Antibody recognition of a CENP-V/GFA domain protein

The target was a CENP-V/GFA domain-containing protein from the Telluria group, possibly one domain of a longer chain.

Target sequence: MLKGSCLCGGVVYHADGKVRDASHCYCTMCQKGHGAGAGSYVNVGNAGLTYERGAELVTEFASSEAGRRGFCRVCGSTLYWRSTREPDNIAIALGTLEPEYDGPVQRELYTDTKPAWLPKA

Starting antibody Fv: VH: QITLKESGPTLVKPTQTLTLTCTFSGFSLSEDFVEVSWIRQPPGKALEWLASINQNGYKSYNPSLKSRLTVTKDTSKNQVVLTMTNMDPVDTATYYCARLFFFGTIYWGQGTLVTVSS VL: DIQMTQSPSSLSTSVGDRVTITCRASQDLYKFLAWYQQKPGKAPKLLIYDADTLASGVASRFSGSGSGTDFTFTISSLQPEDVATYFCQQELTLRLTFGQGTKLEIK

In silico complex, binder last:
């Protein structure tokens, strides 16, 4: 079971679904969406998030026809990405997990757009 | 419903350039995590990844074939195009386009057999 | 690149028999391996993903197991419609790599 919260603490969640993998995504949408060199996620199947508090603070941005990026409207923390075409899966932002994610990060996605200012592997 | 269809010549002569077009529906190249890949399969042999292009237009190539490959996209036509130069009989294969999703799902086109012979 | 080594290259057996195919990866895949069925002239069909998870609509006689570098695909009781080539694919990276395939035939 994974648990997490946004920066302000207004949103607190847990996820009981099957942990599949974790990834760093270097696509430019993830860079802009997170204001960072990558979006870093753990993928969970068979459930969305269960909110312990602050579900009403969660806002979704439709980044594309199928893409939805959830964030806390109070503090701006990016919480997840999901696709309406794959409703059984959710990608949870690693930085929102408490305690910190301690598993492997298996995939590097869209490495062709990895910013030059990030450390090399 | 996601569909992908390969089109182009089925017969090319050695040294000629092959151009294949993947036309798709049910998704847009403007989606988040979109990657369209070209994969080939010589008769009776393993599948071989050739090239990919993502939603931002960034391209990846199989290093052993990079000098011969170009992949481009046309978002307004929902098309991805593969060009492979200096074709040789060993390049005879079924060529597939495929869409890769963030969560690992692959949607395959029907494939097109390209024969390279004199 | 992640190299995938699959065995056997071909297999001929009888209806009702148990079929076992193995795949070895050149590096740790965790559980990120898929198994496909491919019939002549057709695109690959996904059977198993994440090493052991049955894809939607796939018959329960198909199964997968393993993690790390060693993976196994099993047909518990071979049926006539299972004549095909089977191959593994690593799901770890977007630079896709595939096993060489196992051609399955019925005696």

The site on the target combined a largely nonpolar patch of strand residues, including C25, Y41, W81, I90, A91 and L109, with charged residues such as R20, R69, E86 and R107. Loops supplied S63 to A66, Y110 and D112. Numbering is sequential along each chain and follows no antibody scheme. All structures were modelled, and all outcomes were predicted by scoring those models rather than measured. Each mutant was compared with the baseline, the best design up to that point.

Heavy-chain F33A ranked far lower than the start. This CDR-H1 phenylalanine had rested against target C25, C27, C30, W81 and Y110. The mutant could not be modelled reliably, but a methyl group probably left much of that sulfur-rich, aromatic surface uncovered.

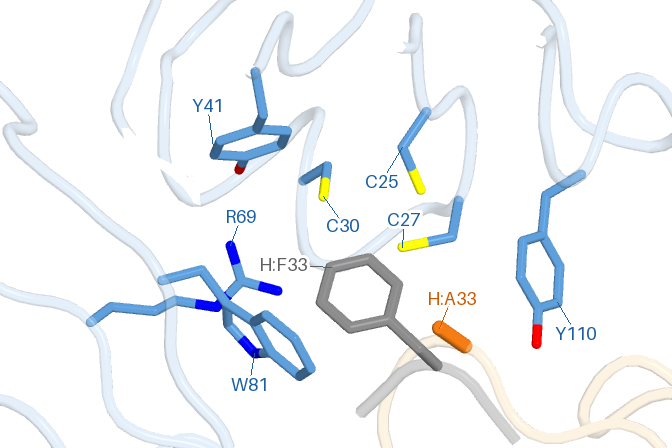
Heavy-chain F33A is shown with the old side chain in gray, the new one in orange, and target residues including C25, W81 and Y110 in blue. Only one of the repeated predictions is pictured each time, with dashes for its possible hydrogen bonds; the text goes by what most predictions agree on, which may be fewer bonds.

Heavy-chain F33Y was inferior by the score. Its placement was also uncertain, so any explanation is tentative: the ring survived, but the added hydroxyl may have been costly to bury.

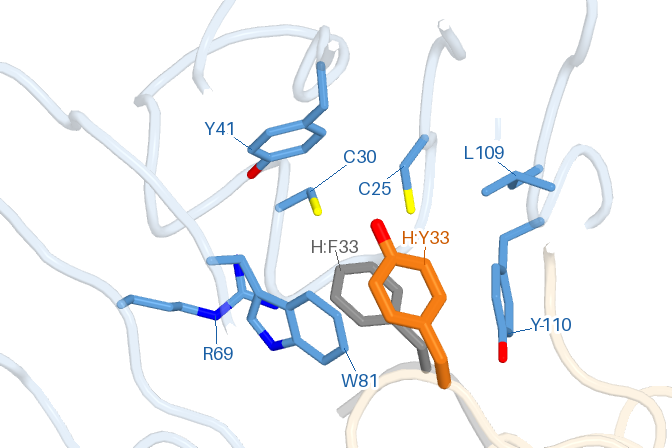
Heavy-chain F33Y is shown with target C25, Y41, W81 and Y110.

Heavy-chain F101L was expected to be a much stronger binder and became the baseline. Both side chains lay against target E86, but with leucine the backbones of heavy-chain F102 and F103 also hydrogen-bonded to that glutamate. The smaller residue may have let CDR-H3 settle more favorably, outweighing lost packing on target C27, C30 and A91.

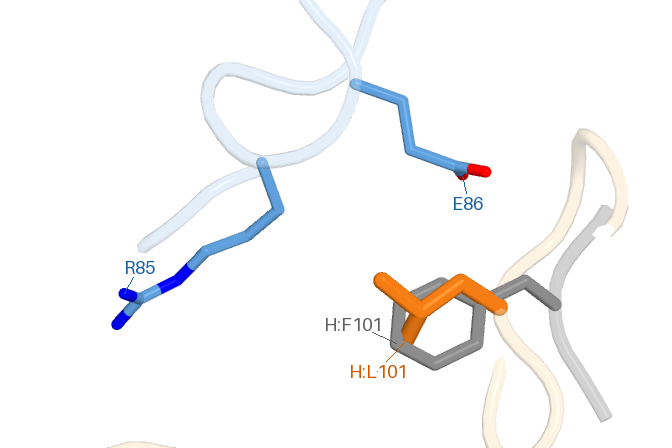
Heavy-chain F101L is shown with target R85 and E86.

Heavy-chain D32N/Y58K was computed to be unfavorable. The aspartate had formed a salt bridge with target R69 and hydrogen bonds with S63, S64 and W81, whereas asparagine kept only the packing on target M29. Lysine touched target D112 as tyrosine had, making the lost carboxylate the likelier cause, although neither mutation was tested alone.

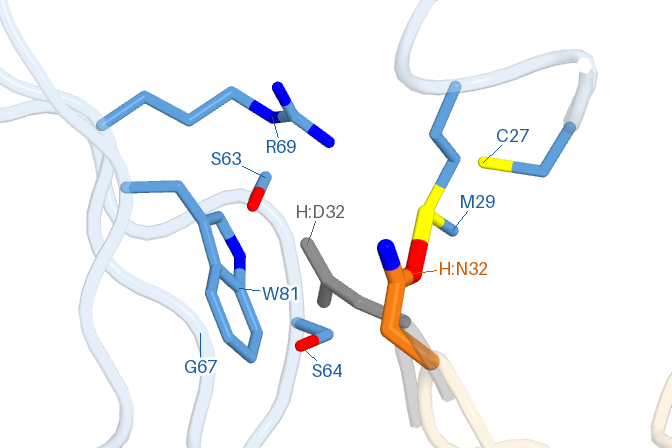
Heavy-chain D32N is shown with target S63, S64, R69 and W81.

Heavy-chain Y58H with light-chain F32L ranked higher, and both mutations were carried forward. Histidine stayed against target D112. Leucine retained the contacts with target D21 and Q106 and added R107, while light-chain L92 gained packing on target Q106. Smaller side chains may have fitted these polar surfaces better, but their contributions could not be separated.

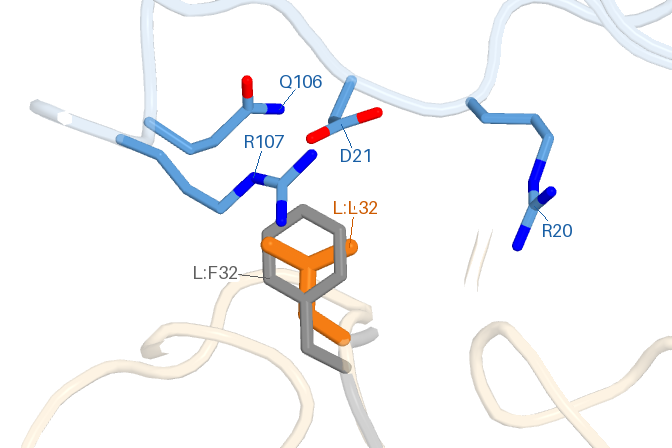
Light-chain F32L is shown with target D21, Q106 and R107.

Heavy-chain Q55W with light-chain E91Y was expected to be a weaker binder. Tryptophan reached target C27 and M29 but gave up glutamine's hydrogen bond to Y110, and tyrosine made a backbone hydrogen bond to target R107. Heavy-chain E31 lost hydrogen bonds to target S64 and E65, so the new contacts perhaps failed to repay the polar losses.

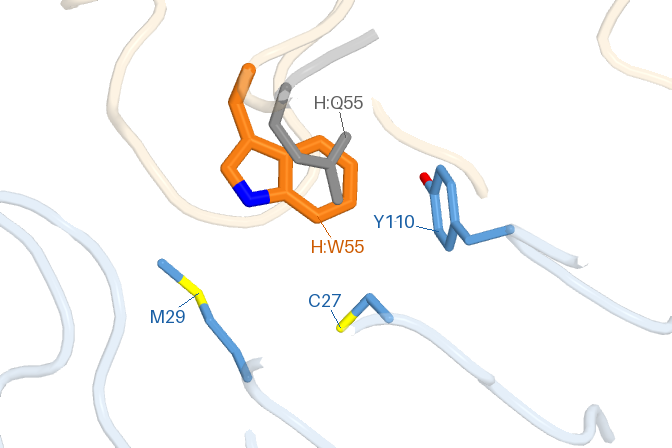
Heavy-chain Q55W is shown with target C27, M29 and Y110.

Heavy-chain F103Q with light-chain L92T ranked far lower. The CDR-H3 ring had nestled among target N43, W81, E86, N89, I90 and A91, whereas glutamine touched only R20. Threonine also lost leucine's packing on target Q106. Vacating the strand patch was a plausible major cost, though both mutations removed nonpolar surface.

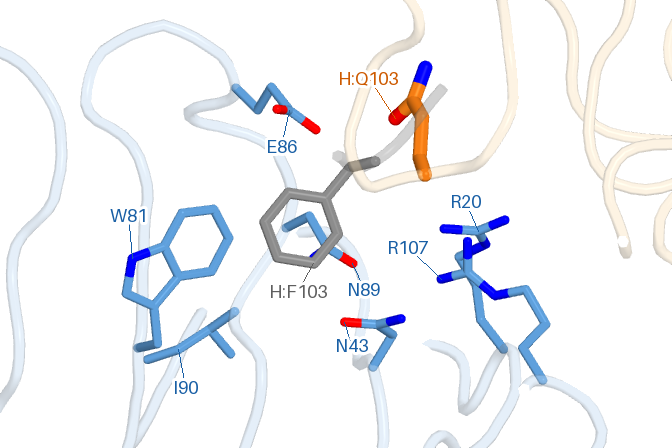
Heavy-chain F103Q is shown with target R20, N43, W81 and I90.

Heavy-chain N54R with light-chain Y30N was inferior by the score. Arginine turned a hydrogen bond with target D112 into a salt bridge, and the light-chain asparagine still met target Q106. These local contacts did not explain the decline, although heavy-chain E31 again lost hydrogen bonds.

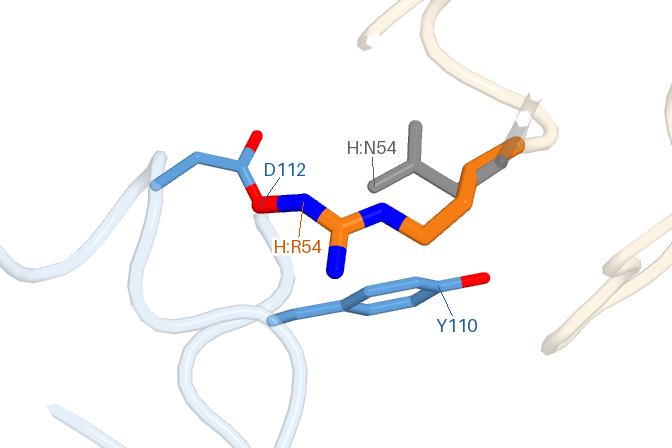
Heavy-chain N54R is shown with target Y110 and D112.

Heavy-chain E35I/G104K was computed to be highly unfavorable. Isoleucine gained packing on target Y110, which glutamate had only grazed. Lysine formed a salt bridge with target D21, but it also approached the positive R20, and glycine's backbone hydrogen bond to target E86 disappeared. Charge repulsion and an altered loop may both have contributed.

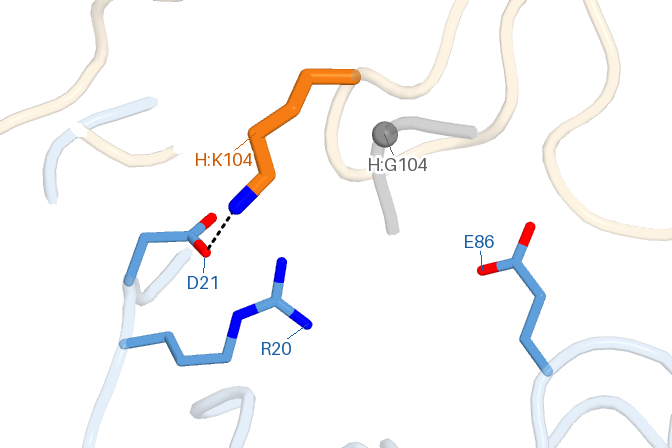
Heavy-chain G104K is shown with target R20, D21 and E86.

Heavy-chain L101I with light-chain L92K was expected to be a much weaker binder. Isoleucine still touched target E86, but the backbone hydrogen bonds from heavy-chain F102, F103 and G104 to that residue were lost, suggesting a shift in CDR-H3. Lysine meanwhile only skimmed target Q106, against which leucine had packed.

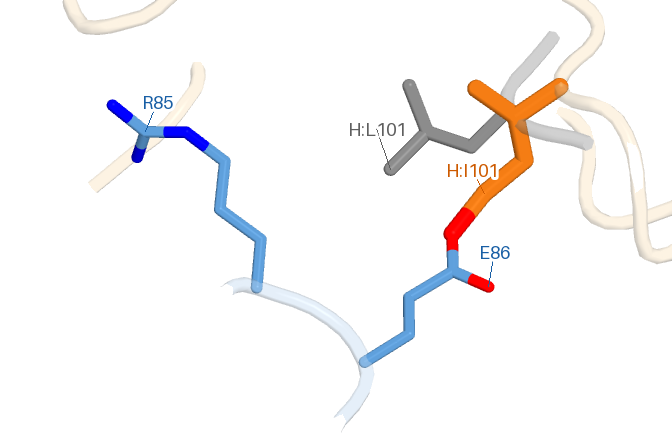
Heavy-chain L101I is shown with target R85 and E86.

Heavy-chain G26D/F33R ranked lower. Aspartate preserved glycine's backbone hydrogen bond to target R85. The phenylalanine had packed on target Y110 in this baseline, while arginine lay against target C25, Y41 and W81, close to R69. A positive charge probably suited neither the nonpolar surroundings nor the neighboring arginine.

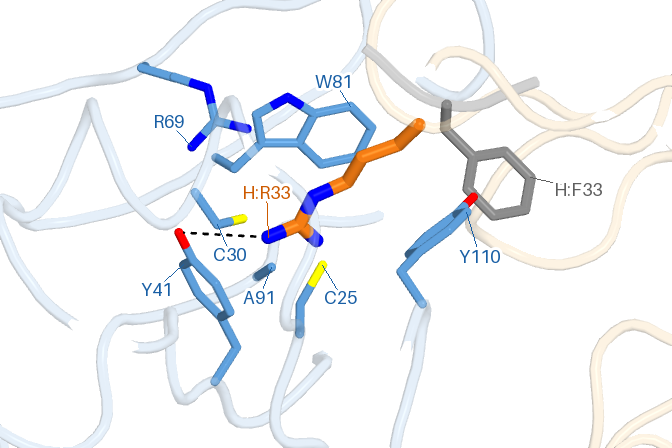
Heavy-chain F33R is shown with target C25, Y41, R69 and W81.

Heavy-chain E31R with light-chain Y30F was far inferior by the score. Glutamate, despite lying near the like charge of target E65, had hydrogen-bonded to target S64 and the backbone of E65 and A66. Arginine bonded to the backbone of target S63 instead, and adjacent heavy-chain D32 lost its salt bridge to target R69. The light-chain ring kept target Q106 and added P104, so the disturbed CDR-H1 network seemed the likelier cause.

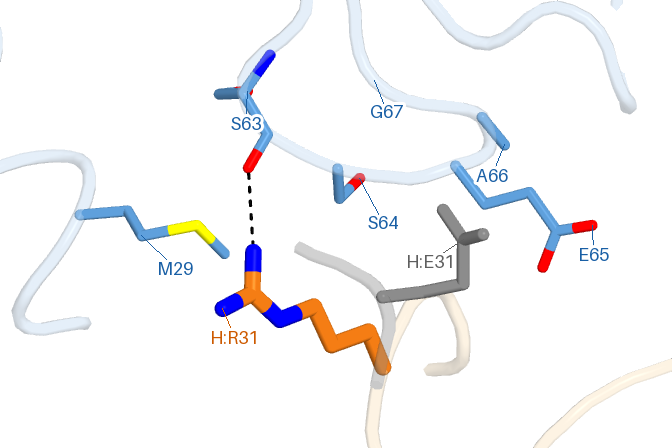
Heavy-chain E31R is shown with target S63, S64, E65 and A66.

Heavy-chain L101T/G104F was computed to be favorable and became the baseline. Threonine kept the packing on target E86 and added a hydrogen bond to it. Phenylalanine exchanged glycine's backbone bond to that glutamate for packing on target R107 and L109, and heavy-chain F33 regained contact with target C25, C27 and C30. The hydroxyl, the new ring or both could have produced the gain.

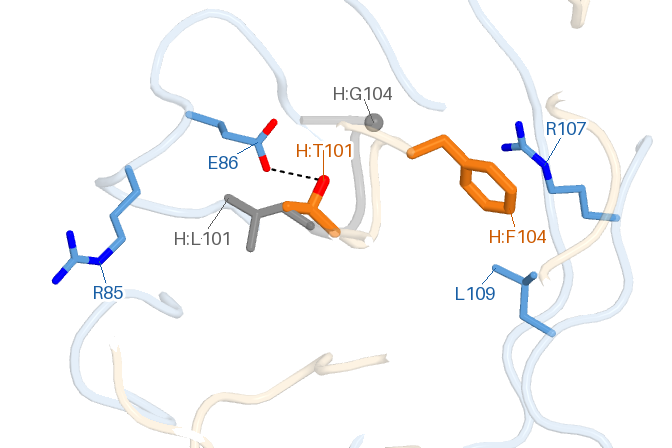
Heavy-chain L101T/G104F is shown with target R85, E86, R107 and L109.

Heavy-chain T101P ranked far lower. Threonine's hydrogen bond and packing with target E86 vanished, and proline found no lasting contact. Proline cannot donate a hydrogen bond, and its constrained backbone may also have distorted CDR-H3.

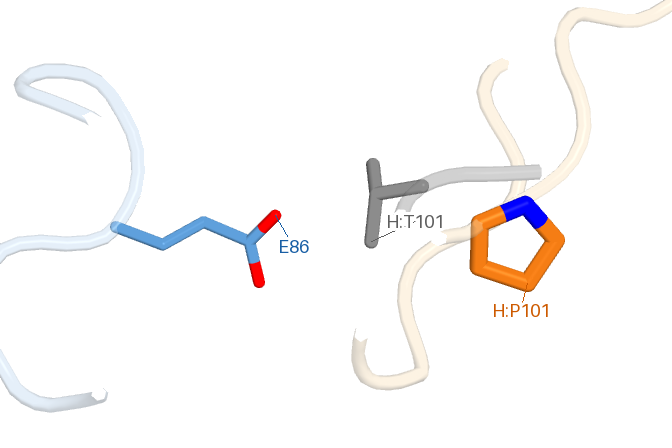
Heavy-chain T101P is shown with target E86.

Heavy-chain E35D/F103W was expected to be a weaker binder. Aspartate gained a hydrogen bond to target Y110, while tryptophan retained most of phenylalanine's packing and bonded to target E86. However, heavy-chain T101 and T105 lost their own bonds to that glutamate, and heavy-chain F104 left target L109. The larger ring may have displaced its neighbors.

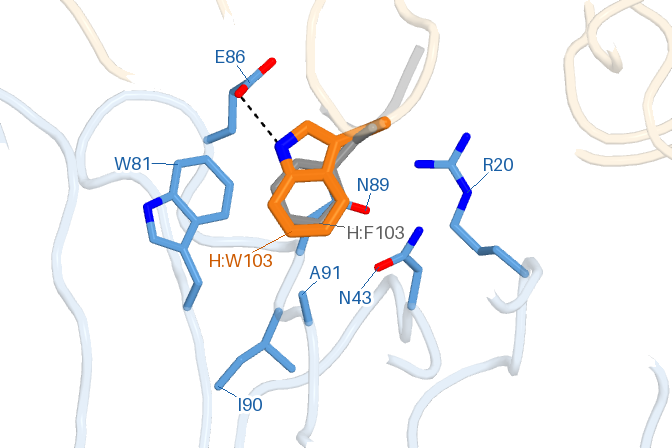
Heavy-chain F103W is shown with target N43, W81, E86 and I90.

Heavy-chain N56D/F104M ranked about level with the baseline and was not adopted. Aspartate remained against target T113 and added hydrogen bonds to T28, while methionine kept the ring's contact with target R107 but not L109. The gain and the loss may have cancelled.

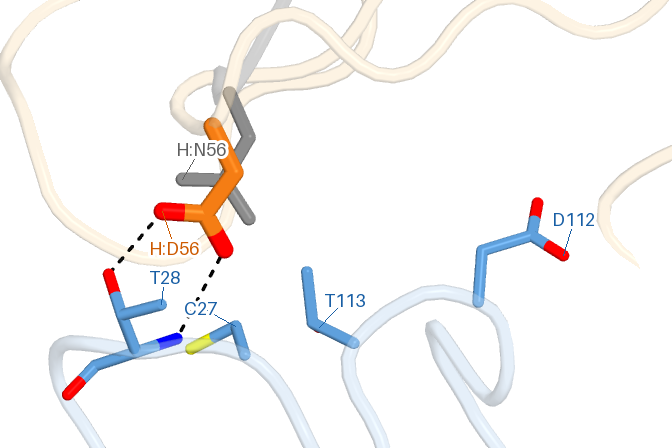
Heavy-chain N56D is shown with target T28, D112 and T113.

The best design overall carried heavy-chain Y58H/F101T/G104F and light-chain F32L. It ranked far higher than the start, and its interface was predicted with confidence.

Final antibody Fv: VH: QITLKESGPTLVKPTQTLTLTCTFSGFSLSEDFVEVSWIRQPPGKALEWLASINQNGHKSYNPSLKSRLTVTKDTSKNQVVLTMTNMDPVDTATYYCARLTFFFTIYWGQGTLVTVSS VL: DIQMTQSPSSLSTSVGDRVTITCRASQDLYKLLAWYQQKPGKAPKLLIYDADTLASGVASRFSGSGSGTDFTFTISSLQPEDVATYFCQQELTLRLTFGQGTKLEIK

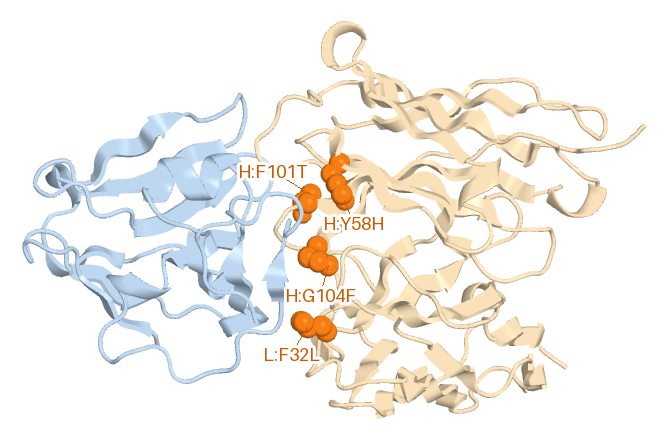
The final complex is shown with the target in pale blue, the binder in pale orange, and the side chains that differ from the start as orange spheres.

The predictions favored an aromatic core, with heavy-chain F33 against the target's cysteines, W81 and Y110, and heavy-chain F102 and F103 on the strand patch. Beside it they favored acidic heavy-chain E31 and D32, hydrogen-bonded to the target loop from S63 to A66. Heavy-chain position 101 did well with leucine against target E86, and better with threonine when paired with heavy-chain F104 on target R107 and L109. The preferred periphery included heavy-chain H58 and light-chain L32 and L92, with light-chain D50 and D52, which were never varied, forming salt bridges to target R20 and K18.

The predictions disfavored replacing heavy-chain F33 or putting proline at heavy-chain position 101. With less certainty, because the mutations came in pairs, they also argued against replacing heavy-chain F103, removing the acids at heavy-chain positions 31 and 32, and placing positive charges near target R20 or R69. A new salt bridge or a larger ring was no assurance of a higher rank when surrounding hydrogen bonds were lost.